The target is a bacterial chemotaxis protein, or possibly one domain of it.

Target sequence: MVTEHRNELNERIDKIEAAYEYMLAYAAQGIESSVGTTQGQEVTAFLHDIETALDGLAGVVTAVAEAKNAEVVDTYRSFIDALETDALKTLGAVRLVLAQGSISSLLIDNLNASIHLRALLTDLFVFDEALK

Starting binder sequence: MSEESLEDAAYYRAKFEEALEEAESVYEDLEEENADPEILNAIKELIDDLKDEIENLDPSASKRQLRMILFQFGSALAEIRQLARAAAAAQ

The predicted pose of the binder on its target:
């Protein structure tokens, strides 16, 4: 149970971070249209990876916190609620980008600059370090 | 330090230097075009922050810590690109 939830959290974090790393590279390439390109196929796949990793993420985070120390979960509740908000806003932005017919480097650059994506990555880093 | 840790550090340092090179190139181009001094100063402050991050890089940083630093570089570079577009629009 503890190892299972921790492993799932680690896998989701890695998916989000790997996708963001690729998106930074994509933003630098000056691509005007993703249609029919290998890069467009790759960025779309990474955006779907983020979608998958964000689905139910707050529940996984809660389960890890509960397994570590159920008595202090209420202490962490405000942080976990903030993480959930950041994840939901990030998911909304990702879905907006995925709904476009073409994904330019400029569109990804703007997504990468999103405060919610940056906040989510920081939330996950802080949580993972705190509950080691 | 493990061999994996040394390879990660080299990979990410190369990425940091690539981002810094782009940022400096953007600044130099805008300076040659006599862009708005306030925009130039904002970009220079971001570049100085990136240089400080490279100079203070912990040689024992984990892959995850190196990724977080890369994300800081990415955000700074995105902001620099936005400032450059603002400078161009003002012309």

Nothing here was tested at the bench: all structures and effects on binding are model predictions.

The first candidate changes the binder by E22S/F71K/R81N. E22 grazes target A28, F71 in helix 3 packs against target E17, Y20, E21, L24 and L121, and R81 forms a salt bridge with target D109. The set is computed to be strongly unfavorable. No reliable pose emerges, plausibly because a charge enters a largely nonpolar site while an ion pair is lost.

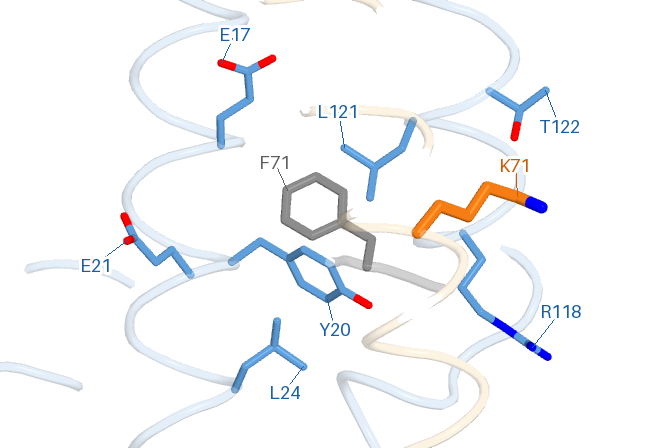
F71K beside target E17, Y20, E21, L24 and L121, with the old side chain gray, the new one orange and target residues blue. Dashes in these pictures mark polar contacts in a single prediction; the text counts only contacts that most of the models share.

Y12R/R81Q replaces a helix 1 tyrosine that hydrogen-bonds to target E21, along with the arginine paired with target D109. This candidate is far inferior by the score. Its placement is uncertain; neutral glutamine cannot keep the salt bridge, but either change could be responsible.

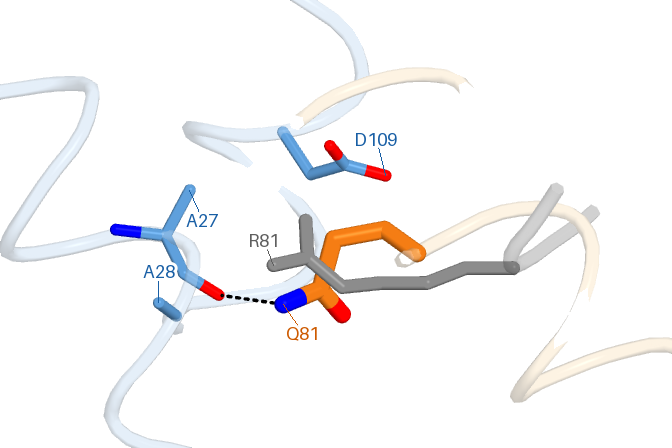
R81Q with target A27, A28 and D109.

F71L/S75Y/A78P alters the central phenylalanine, a serine hydrogen-bonded to target R118, and an alanine lightly touching target D109 and A113. The score is essentially unchanged, and the starting binder remains the working design. In a shifted pose, L71 packs on target L121 and F125, P78 meets target N112 and A113, and Y75 only brushes target R118. Leucine may preserve enough nonpolar packing to stand in for the ring.

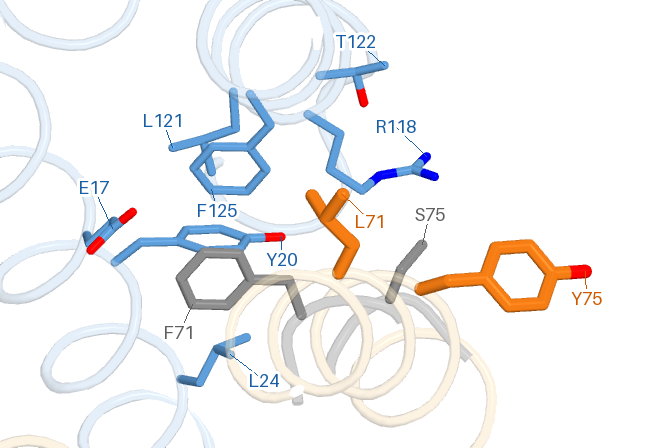
F71L and S75Y near target Y20, R118, L121 and F125.

In A35I/L66M/R67K, only R67 starts with steady contacts, forming salt bridges to target D14, E17 and E21. The combination is computed to be unfavorable. K67 keeps the first two bridges, I35 and M66 stay off the target, and binder Y12 and F71 lose packing on target E21. Looser contact around that glutamate may contribute.

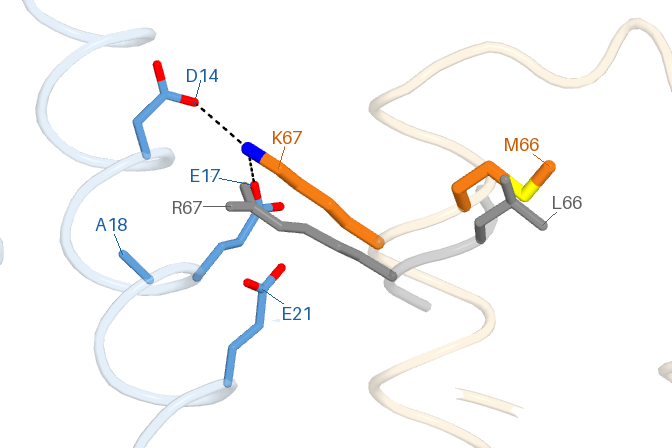
R67K and L66M with target D14, E17 and E21.

R64E/R67H/R85H removes three helix 3 arginines. R64 pairs with target E17 and D128 and packs on target F125, R67 bridges the neighboring acids, and R85 rests on target L106. The result is markedly inferior by the score. No pose is dependable, probably because the binder loses positive charge and presents a carboxylate to an acidic surface.

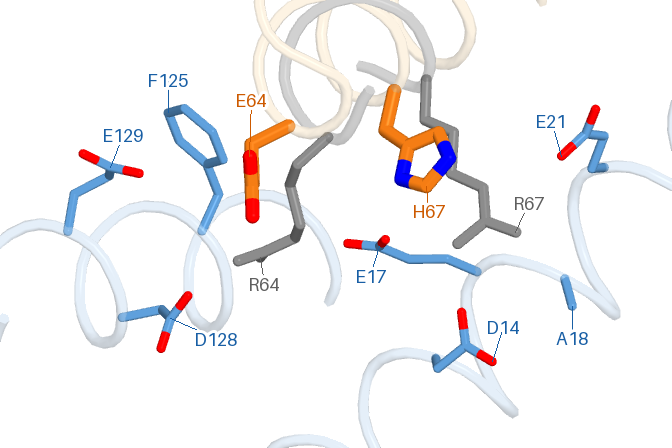
R67H and R64E, overlaid on the earlier design's pose, near target D14, E17, E21 and D128.

R64F/R67K changes both arginines that pair with target E17. It is computed to be unfavorable. The model cannot place this binder confidently. Phenylalanine might pack against target F125, but it cannot replace the salt bridges of binder R64.

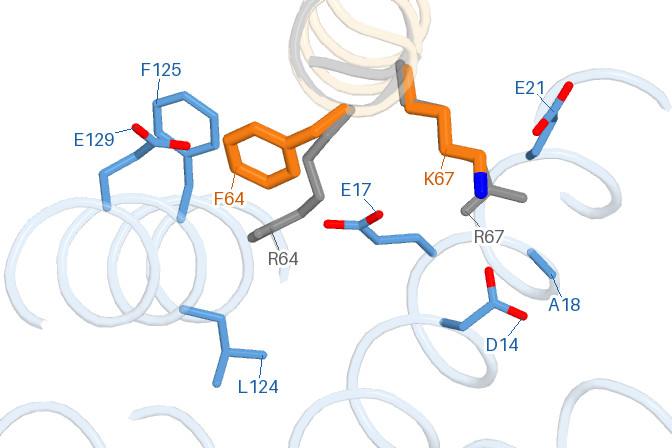
R64F and R67K, overlaid on the earlier design's pose, near target E17, E21 and F125.

A10K/E24K/Q65R adds positive charge at three binder positions without steady target contacts. By the score, it is inferior to the working design. R65 lies near target K132, suggesting repulsion, and binder S75 loses its hydrogen bond to target R118. The lysines remain off the interface, although they could act indirectly.

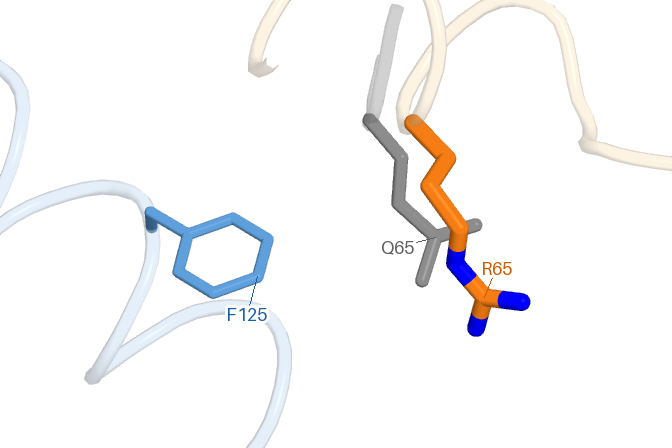
Q65R with target F125.

M68L/F71N changes a methionine that packs on target E17 and F125, together with the phenylalanine one turn along. The pair is computed to be highly unfavorable. The pose becomes unreliable, likely because small, polar asparagine is a poor partner for target Y20, L24 and L121.

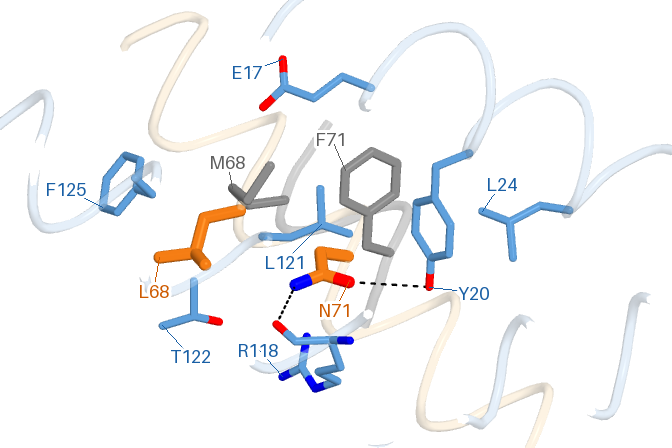
F71N and M68L among target Y20, L24, L121 and F125.

L70Q/F71D/A78I replaces L70, which packs on target E21, the adjacent phenylalanine, and the alanine near target A113. This candidate proves far inferior by the score. It has no well-defined pose. Aspartate would strip away nonpolar surface and put negative charge near target E17 and E21.

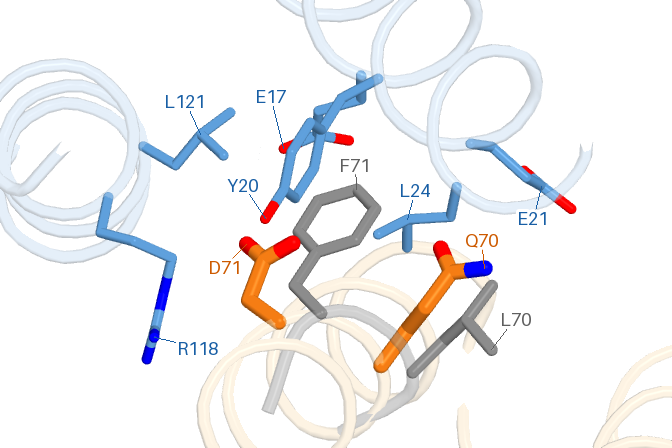
F71D and L70Q, overlaid on the earlier design's pose, near target E17, Y20, E21 and L24.

L70G/F71Y/Q72W changes the same two packing residues at 70 and 71, plus a glutamine with no lasting target contact. The computed effect is strongly unfavorable. Without a trustworthy pose, the cause is open: tyrosine's hydroxyl may fit poorly, glycine may loosen helix 3, or tryptophan may crowd its neighbors.

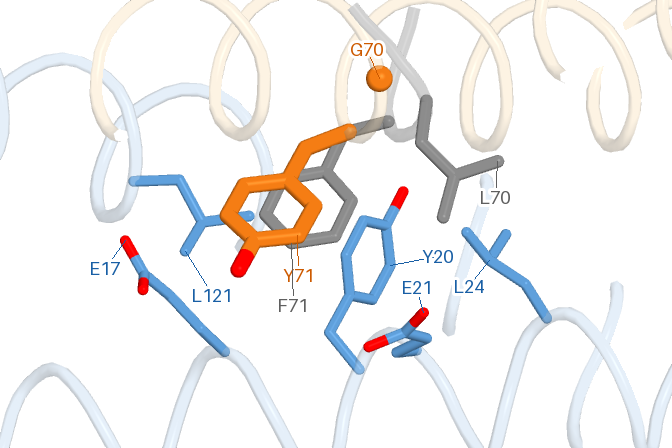
F71Y and L70G with target Y20, E21, L24 and L121.

E22R/R81K changes the glutamate beside target A28 and the arginine paired with target D109. The effect is computed to be about neutral, and the changes are not kept. Both new residues form salt bridges to target D109, and R22 packs on target A28. Retaining positive charge here appears tolerable, though any gain may be offset as binder S75 loses its hydrogen bond to target R118.

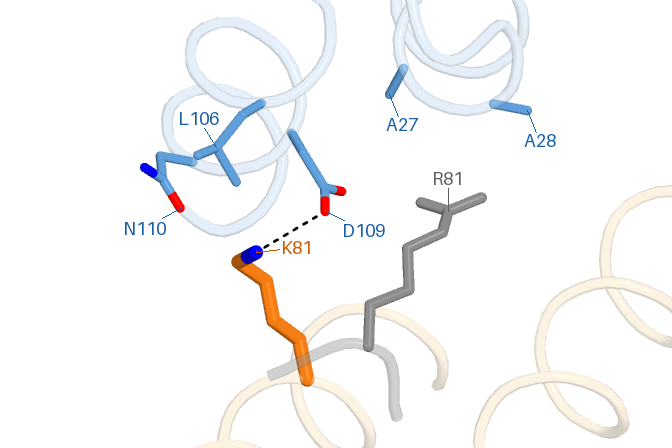
R81K near target L106, D109 and N110.

R64M/R67K/F71E alters three residues that all contact target E17. The score marks the candidate as greatly inferior. No convincing pose is found. Methionine gives up the ion pairs at 64, while glutamate would bring charge into the site beside target Y20 and L121.

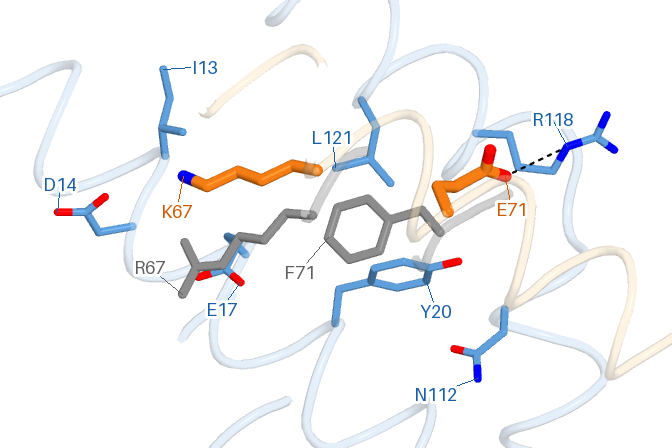
F71E and R67K near target D14, E17, Y20 and L121.

E22Y/S75D/R85Q changes the binder's contacts with target A28, R118 and L106, respectively. It is computed to be very unfavorable. Although aspartate could in principle pair with target R118, no reliable pose forms. Position 75 may suit a charged group poorly, or the shorter glutamine may miss target L106.

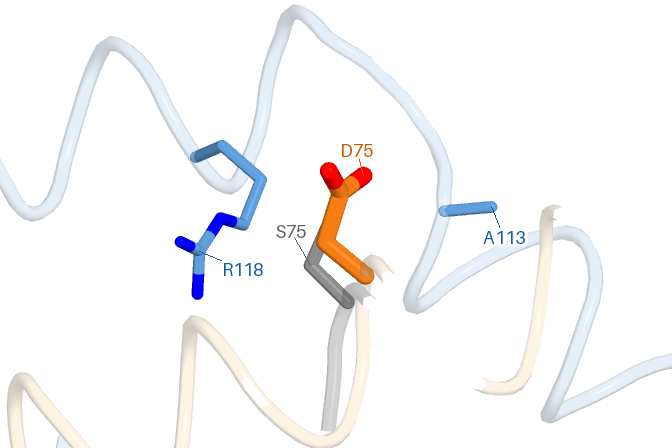
S75D with target A113 and R118.

A42E/R67K/S75G changes a helix 2 alanine away from the interface, the arginine bridging target D14, E17 and E21, and the serine bonded to target R118. The candidate is far superior by the score and becomes the working design. E42 makes no steady contact, K67 only brushes target E17 and E21, and G75 lies lightly against target Y20, L24, N112, A113 and R118. Binder M68 gains packing on target L121, A78 on target N112, and E79 forms a salt bridge with target R118, while binder Y12 releases target E21. Removing the side chain at 75 may let helix 3 settle closer, though no change is tested alone.

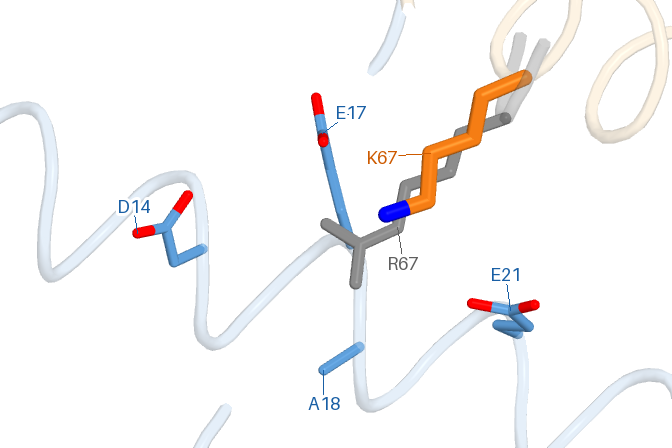
R67K with target D14, E17, A18 and E21.

On this new background comes F71V/A76K/A78L. F71 packs on target E17, Y20, E21 and L121, A76 grazes target R118, and A78 sits on target N112 and A113. The changes are computed to be strongly unfavorable. The pose shifts: V71 still reaches target Y20 and L121, L78 meets target L24 and N112, and K76 has no steady partner. The bonds from binder E79 to target R118 and from binder Q82 to target N110 disappear, suggesting that the altered side-chain volumes unseat the helix.

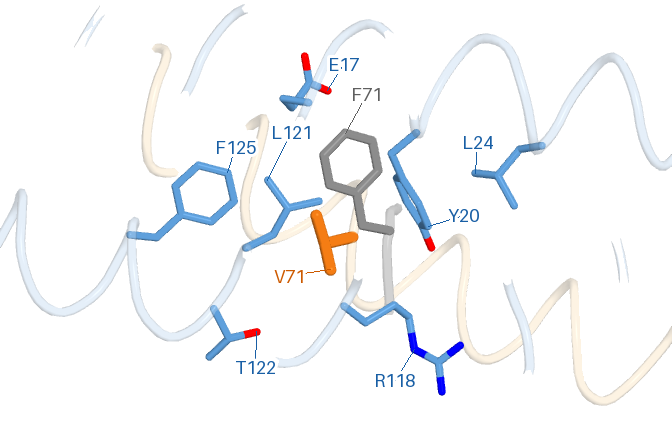
F71V among target Y20, R118, L121 and F125.

S5Q/L70Y changes residues in helices 1 and 3, neither of which steadily touches the target in the working design. The pair is computed to be favorable and is carried forward. Y70 packs on target L24, while Q5 remains off the interface. The larger ring, reaching a nonpolar neighbor, is the likelier source of the gain.

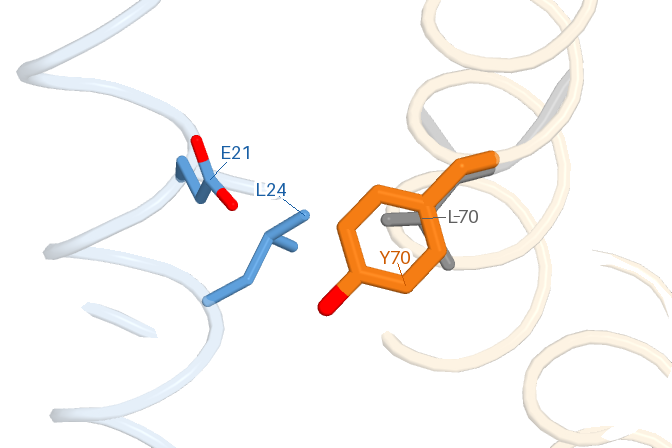
L70Y with target E21 and L24.

A10K/P37E/Q65R changes two noncontacting residues and Q65, which now packs on target F125. The score is about level, so the working design stands. R65 only skims target F125, and K10 and E37 find no partners. A10K and Q65R thus appear tolerable in this setting, unlike in their earlier combination with E24K.

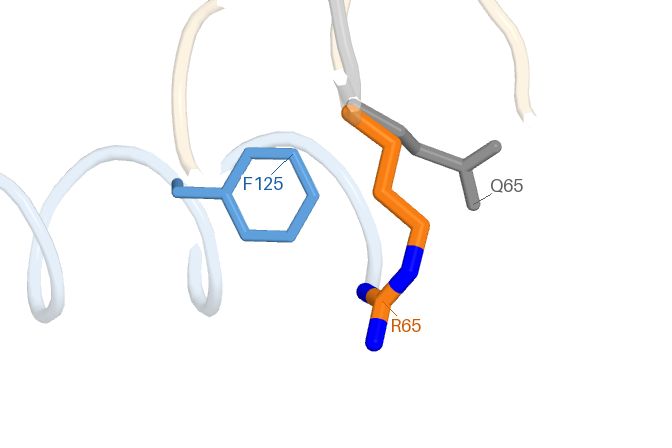
Q65R beside target F125.

A10K/D58S/A76I changes the same helix 1 alanine, a loop aspartate away from the target, and the alanine grazing target R118. This candidate is inferior by the score. I76 gains no firmer contact, while binder Q65 loses packing on target F125 and binder F71 on target L121. The contacts do not reveal which change causes this.

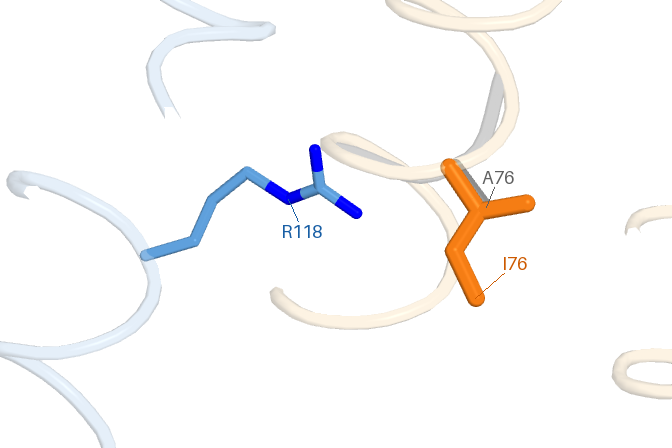
A76I with target R118.

R64D/A78V/R81D replaces the arginines paired with target E17, D128 and D109, and the alanine against target N112 and A113. It is computed to be severely unfavorable. No pose holds up, most likely because both aspartates would face acidic target residues.

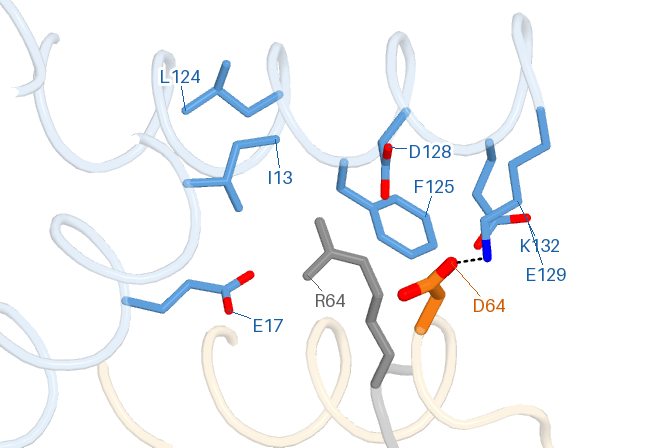
R64D, with target E17, F125, D128 and E129 among the residues drawn.

The best design overall carries S5Q/A42E/R67K/L70Y/S75G. It is far superior to the start by the score, and its interface is predicted with confidence.

Final binder sequence: MSEEQLEDAAYYRAKFEEALEEAESVYEDLEEENADPEILNEIKELIDDLKDEIENLDPSASKRQLKMIYFQFGGALAEIRQLARAAAAAQ

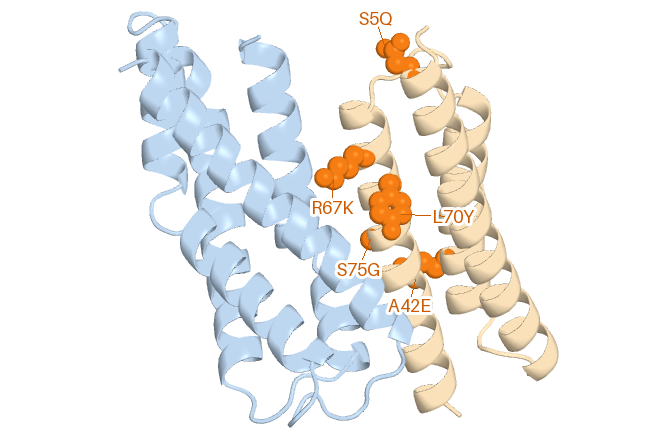
The final complex, with the target pale blue, the binder pale orange and side chains that differ from the start as orange spheres.

The predictions favor a binder whose helix 3 presents a nonpolar center between positively charged ends. Binder F71 covers target Y20 and L121, M68 packs on target L121, T122 and F125, Q65 adds contact with target F125, and Y70 reaches target L24. Position 71 appears to need a sizable hydrophobic side chain: leucine is tolerated in one combination, whereas every candidate with valine or a polar or charged replacement, including tyrosine, fares much worse. Small residues at binder 75 and 78 accompany the best fit, although larger ones are tolerated in a shifted pose.

At the ends, the predictions favor binder R64 against target E17 and D128, and a positive side chain at binder 81 against target D109. Binder R85 contacts target L106, D109 and N110, Q82 hydrogen-bonds to target N110, and E79 pairs with target R118. The salt bridges of binder R67 appear dispensable. The changes to avoid are charge at binder 71, neutral or acidic residues at 64 and 81, and probably extra bulk at 76. Because every candidate combines several changes, these preferences remain inferences.